# Mutating a nanobody against a bacterial GAF domain protein

The target is a bacterial GAF domain-containing protein, and the sequence here may be just one domain of it. The site spans loops, strands and helices, with two phenylalanines set among charged side chains and accessible backbone groups.

Target sequence: MHALHFSASDKAALYREVLPQIESVVADEADWVANLANTAAVLKEAFGWFWVGFYLVDTRSDELVLAPFQGPLACTRIPFGRGVCGQAWAKGETVVVKDVNAHPDHIACSSLSRSEIVVPLFSDGRCIGVLDADSEHLAQFDETDALYLGELAKILEKRFEASRQAV

Starting nanobody: QVQLVESGGALVQPGGSLRLSCAASGFTFNEGTISWYRQAPGKEREWVAAINPRSAPTSYEDSVKGRFTISRDDARNTVYLQMNSLKPEDTAVYYCARRGYLNGINQRYWGQGTQVTVSS

Predicted starting complex, target first:
């Protein structure tokens, strides 16, 4: 069992503390779902965001389907290209939304969300899901979050590859 | 190994139409999102449209919705962008793109681009 430690108050410094701890936790576990669940739990504890979690691509329906998360009840399915999550999937890029109520085609899964960041995850050049974080505050997320959550996505992608290939 | 080749760019009058083609090789064509981007002079490259494999759902930038249609032909490993009601603002080099995975790195691959000019 990993003991978590978060002491920094500066956002970039907090990411630098948190990411190695997440990497250690997921390295000790082979199960993809368990690693997503623990990743969401660590991010929630460290950053206190209103909602943080994952959606995974279901290629049969072309939807993102709700996967492990921390926070209140969420939408269970998001179509390709719809909402911030569907747009991140379609673009294959991190999307940072300063104000969700001003964002085109926002899907309001929670009425309390004000800002959002969505980071896609890849395997073999295809999107397998997204990391989604929502805040009750405007402009919570910026290029610092995009940088470090992008690095986290790479850590998780490596764990997915290890689990998928049946080494 | 990985190659994307765009074609079909031309000079057209406002209100005109063009169809761009993106021929893909070195990927599993039916497994990834293929996108069109464009870059106008002096501006950053912007996303235009994307198409997923199989059931082929599509997504479009707001400024092109209803005018542009992305489609795919799996037999030819080709993605198309049908552009109707062209405006001078659509003048750009158009690129197709797809992500690939090489040596543990997910990265986006680009074609060389095809010039579309909308001018009277």

All structures and outcomes here are computed, and none has been measured. Numbering runs sequentially along each chain, without an antibody scheme.

At the start, CDR2 lies against target D62 and F80, the framework meets target K91 and E93, and CDR3 reaches target G92, F122, D124 and G125. Each step mutates the parent, meaning the best nanobody so far.

## 1. P57Q+R99S

P57Q+R99S is disfavored by the calculation. In the parent, CDR2's P57 rests on target D62 and F80, while CDR3's R99 hydrogen-bonds to the backbone of target G92 and lies against F122 and G125. The mutant cannot be placed reliably, so neither mutation can be singled out.

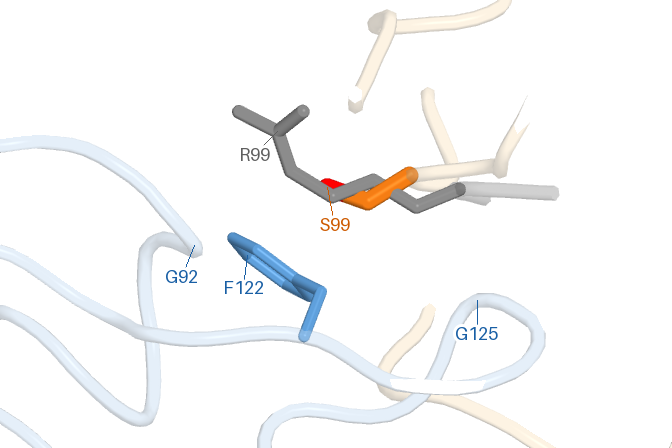
R99S beside target G92, F122 and G125, with the old side chain gray, the new one orange and target residues blue. Each close-up shows one of several predicted models, with close polar atoms joined by dashes; the description keeps to bonds found in a majority of the models.

## 2. E31D+P57V

E31D+P57V underperforms in silico. Either acid at CDR1 position 31 only grazes target R126. Valine at 57 keeps target F80 but loses D62, which binder S55 now leans on. Proline may fit this spot better, though the pairing leaves that uncertain.

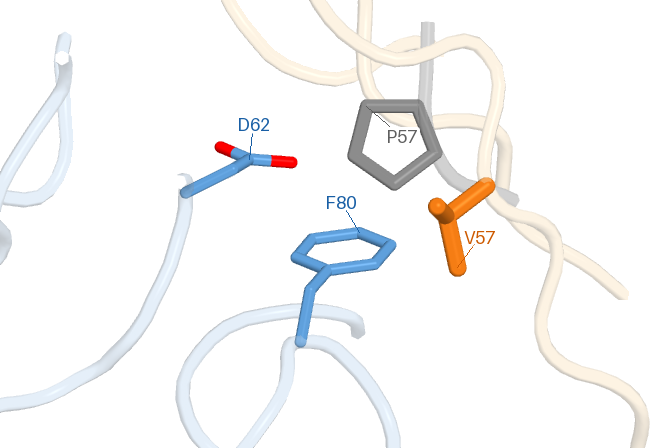
P57V beside target D62 and F80.

## 3. S55T

Predicted affinity is higher with S55T, which becomes the parent. This CDR2 residue keeps its side-chain hydrogen bond to target D62 and adds one from its backbone. Threonine's branching may steady the loop in a shape that suits the carboxylate.

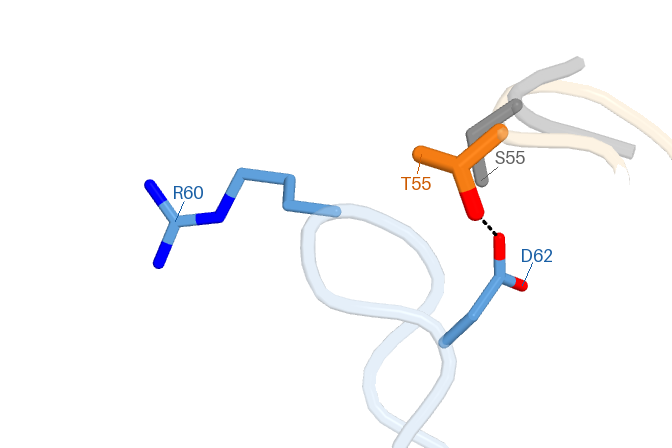
S55T near target R60 and D62.

## 4. G32Y

G32Y, in CDR1, is expected to help and is carried forward. Glycine scarcely reaches target R126, whereas tyrosine lies along target G125 and R126 and hydrogen-bonds to R126 and to both the backbone and side chain of D124. Filling this space apparently outweighs the loss of binder N106's bond to the target G125 backbone.

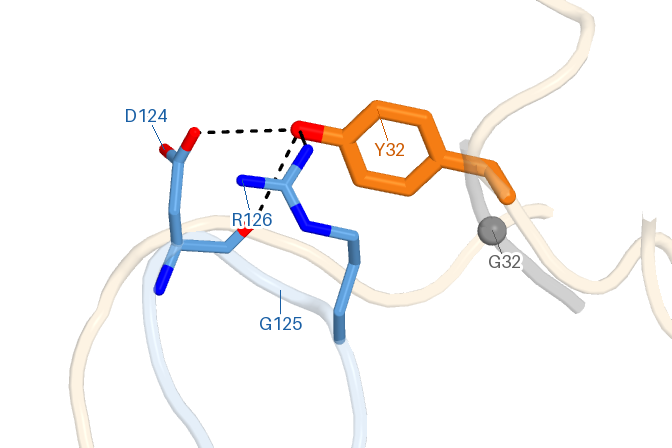
G32Y with target D124, G125 and R126.

## 5. R99I

The calculation favors R99I, and it joins the parent. Isoleucine trades the hydrogen bond to target G92's backbone for packing against that residue, and stays on F122 and G125. A compact hydrophobe plausibly suits this patch of ring and glycines better than a flexible, charged chain.

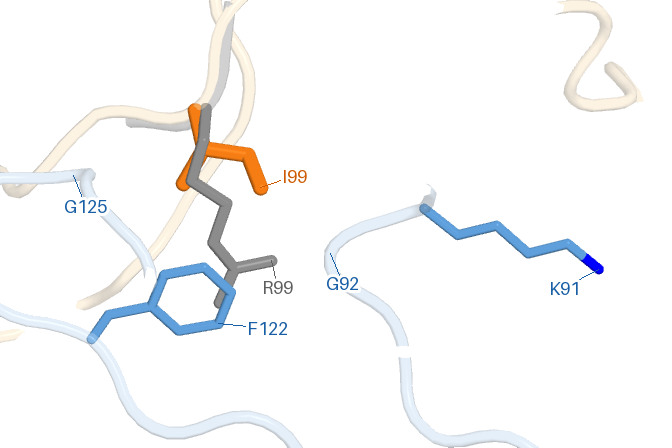
R99I among target K91, G92, F122 and G125.

## 6. T33V+N106R

With T33V+N106R the nanobody is more likely to bind, by the model, and both mutations stay. In CDR1, valine settles onto target F80, which threonine only brushes. In CDR3, arginine keeps target F122 and turns a hydrogen bond with E157 into a salt bridge. Elsewhere, binder R54 gains a salt bridge to target D62, while binder R108 loses contacts with target G92 and E93. Either mutation could account for the gain.

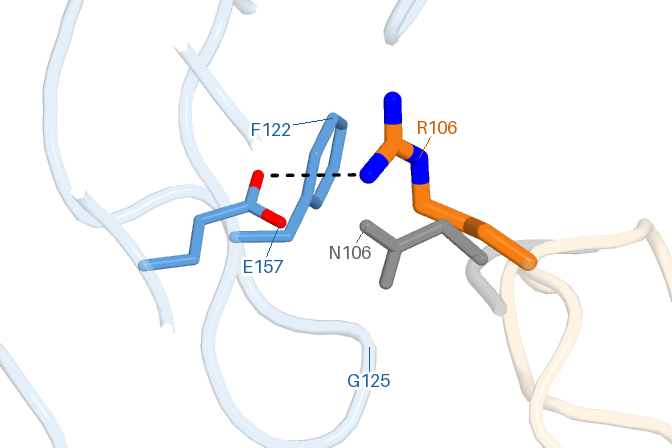
N106R with target F122, G125 and E157.

## 7. R54S

R54S leaves predicted affinity about the same, so the parent keeps arginine. Serine at this CDR2 position gives up the backbone hydrogen bond and packing at target T59 and the salt bridge to target D62. Binder S59 also leaves target F80. These contacts seem worth little on balance, as often happens where water competes.

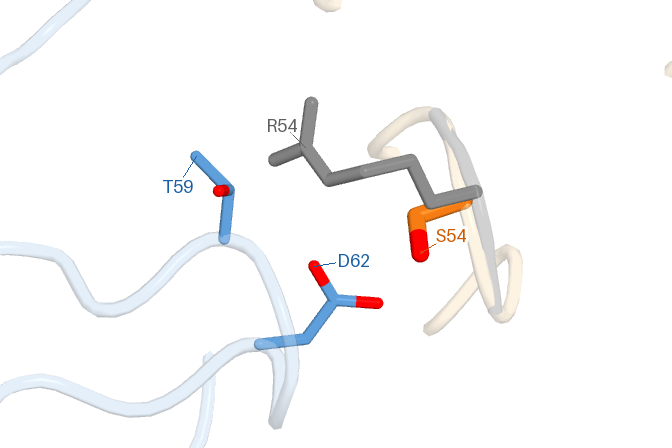
R54S beside target T59 and D62.

## 8. T58L+R106Y

T58L+R106Y is strongly disfavored by the calculation. The parent's T58, in CDR2, hardly meets target F80, while its R106 engages target F122 and E157. Tyrosine cannot form that salt bridge, which makes it a suspect, but there is no trustworthy model of the mutant complex and leucine may contribute too.

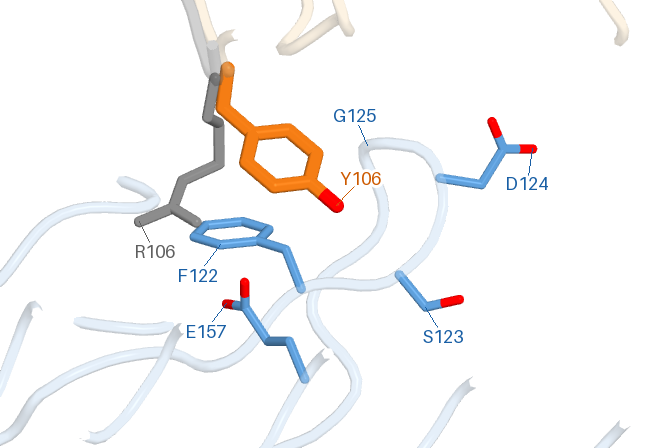
R106Y with target F122 through G125 and E157.

## 9. N52Y

N52Y, in CDR2, is expected to hurt. Asparagine hydrogen-bonds to target D62 and touches F80; tyrosine packs against both and W89 but loses the bond. Binder T55 also loses its backbone bond to target D62. Extra packing seems a poor exchange for polar partners around this carboxylate.

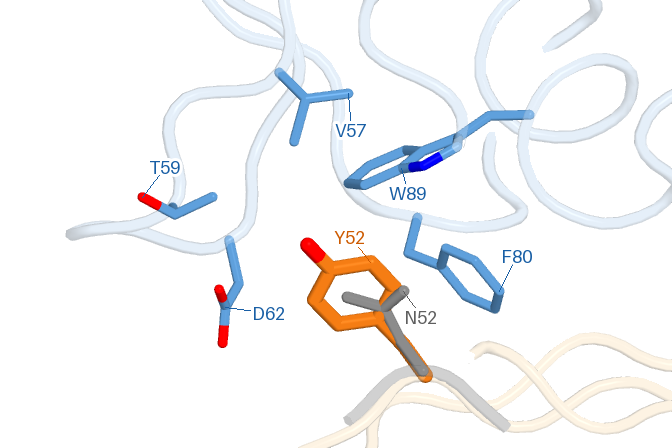
N52Y among target V57, T59, D62, F80 and W89.

## 10. P57M+S59G

Predicted affinity is lower for the CDR2 pair P57M+S59G. Methionine keeps target F80 but shifts from D62 to P79, and glycine largely lets go of F80. New contacts appear, including a salt bridge from binder K65 to target D105, while binder Y32 and R54 lose polar links to target R126 and D62, respectively. Removing a proline and adding a glycine may leave the loop too loose.

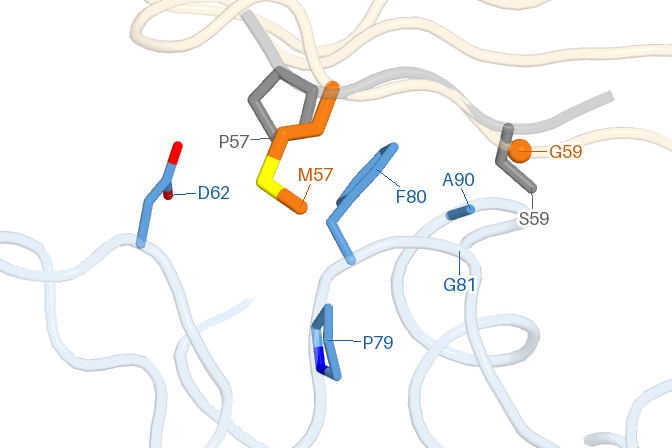
P57M+S59G with target D62, P79, F80, G81 and A90.

## 11. Y32D+R54N

Y32D+R54N is less likely to bind, by the model. Aspartate forms a salt bridge with target R126 but gives up tyrosine's packing and its bond to the D124 backbone. Asparagine at 54 retains only the bond to target T59's backbone. Since serine is tolerated there, losing tyrosine is the likelier cause.

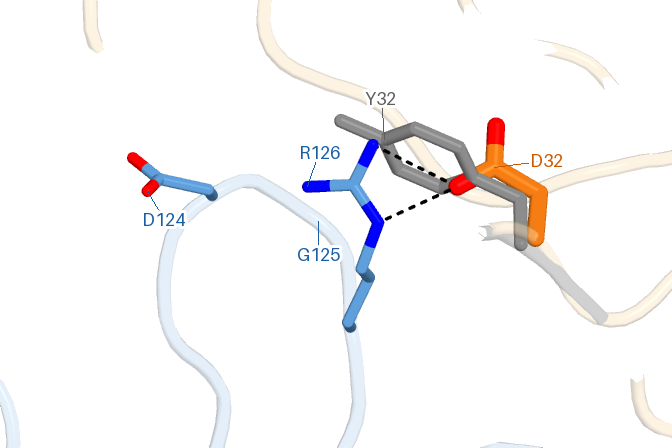
Y32D beside target D124, G125 and R126.

## 12. R54H

The calculation is essentially indifferent to R54H, and the parent stands. Histidine rests against target T59 and D62 without arginine's hydrogen bond or salt bridge, again suggesting that neither is essential.

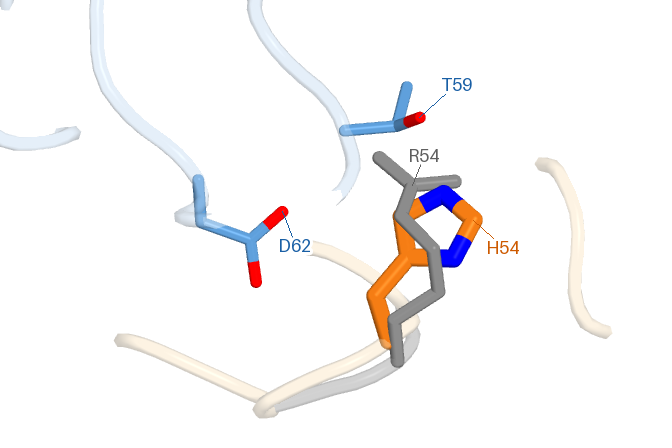
R54H near target T59 and D62.

## 13. I99M+Y101Q

I99M+Y101Q performs about like the parent in silico and is not kept. Methionine holds target F122 and G125 but loses G92. Further along CDR3, where tyrosine simply leans on target D124, glutamine adds packing on F122 and hydrogen bonds to E157 and the D124 and G125 backbones. The two mutations may cancel, or both may be neutral.

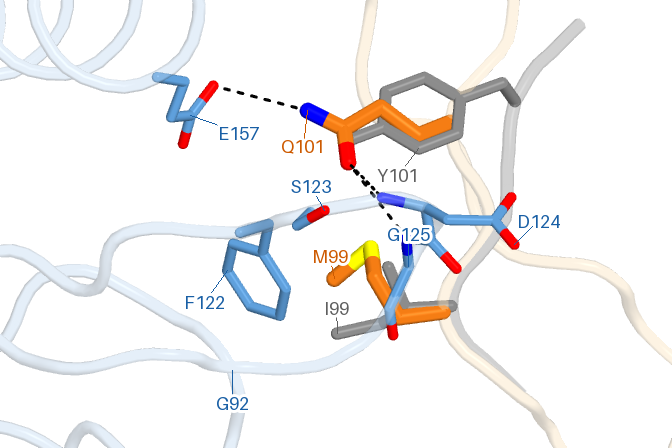
I99M+Y101Q with target G92, F122 through G125 and E157.

## 14. Y32F+S35G

Predicted affinity is much lower with Y32F+S35G. Phenylalanine still covers target G125 and R126 but has no hydroxyl for hydrogen bonding. Glycine at 35, also in CDR1, loses only a glancing contact with target A90. Binder I99, however, comes away from target G92, F122 and G125. Either the missing hydroxyl bonds or lost internal support from serine could displace CDR3.

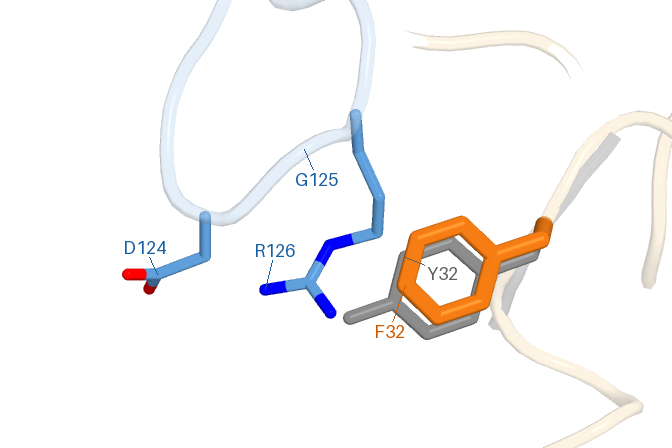
Y32F beside target D124, G125 and R126.

## 15. N52S+Y101L

The calculation disfavors N52S+Y101L. Serine stays on target F80 but drops the hydrogen bond to target D62, and leucine only skims the D124 region where tyrosine rests. The result echoes step 9 in pointing to asparagine's bond, although leucine may share the cost.

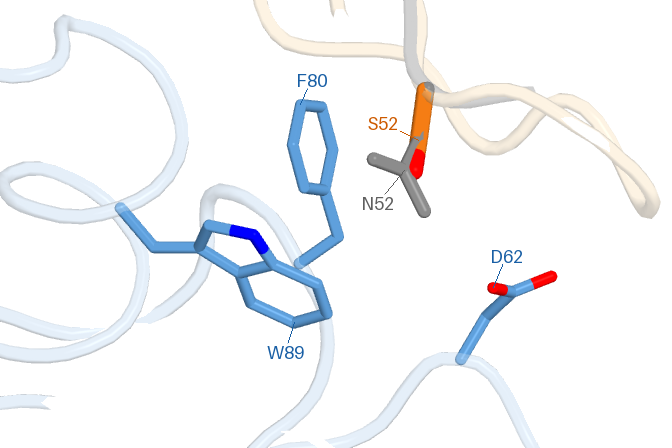
N52S near target D62, F80 and W89.

## 16. E31M+Y32D

E31M+Y32D underperforms by a wide margin in silico. In this parent, E31 forms a salt bridge with target R126, which methionine replaces with packing alone. Aspartate at 32 hardly reaches that arginine and loses tyrosine's hold on target D124 and G125. Binder R54 and S59 shed contacts too, despite gains in CDR3. Leaving target R126 without either polar partner may explain why the drop exceeds that in step 11.

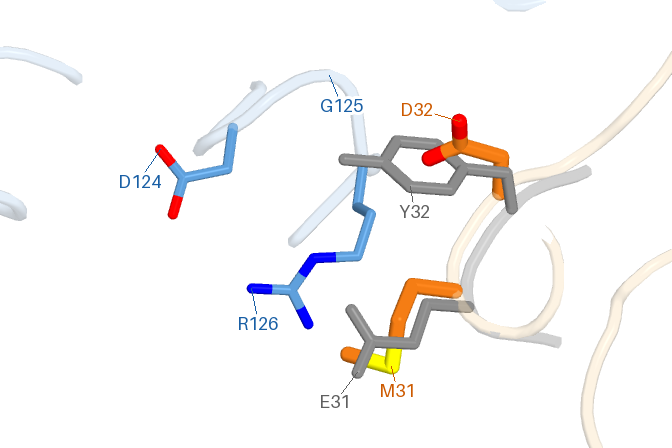
E31M+Y32D with target D124, G125 and R126.

## The final design

The best design is the parent from step 6, carrying G32Y+T33V+S55T+R99I+N106R. Its predicted affinity is far higher than the starting nanobody's, and its interface is modelled with confidence.

Final sequence: QVQLVESGGALVQPGGSLRLSCAASGFTFNEYVISWYRQAPGKEREWVAAINPRTAPTSYEDSVKGRFTISRDDARNTVYLQMNSLKPEDTAVYYCARIGYLNGIRQRYWGQGTQVTVSS

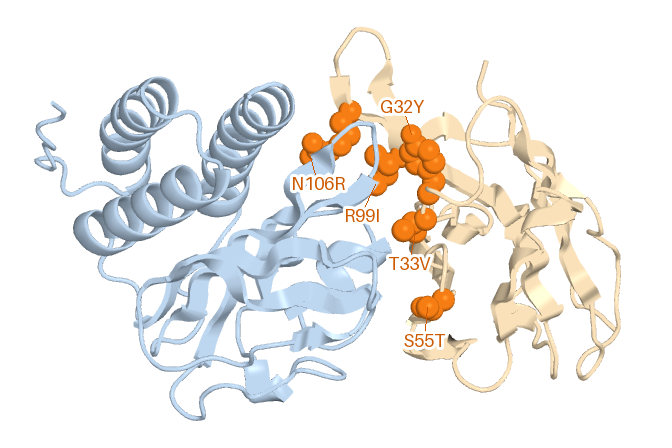
The final complex, with the target pale blue, the nanobody pale orange and side chains that differ from the start as orange spheres.

## What this target wants

Single mutations give the clearest guidance. The predictions favor tyrosine at binder position 32, packing and hydrogen-bonding along target D124 to R126; a hydrophobe such as isoleucine at 99, against target G92, F122 and G125; and threonine at 55, bonding to target D62. They also favor keeping binder N52 as a small polar partner for that same aspartate.

Paired mutations give weaker support for binder V33 and P57 on target F80, binder R106 opposite target E157, and an acid at binder position 31 facing target R126. Binder position 54 accepts serine or histidine with little predicted change.

The calculations argue against a bulky ring at 52 and, less directly, against stripping 32 of its ring or hydroxyl, replacing the proline at 57, or putting glycine at 35 or 59. Overall they favor close packing on the target's two phenylalanines while its D62 and R126 keep their polar partners.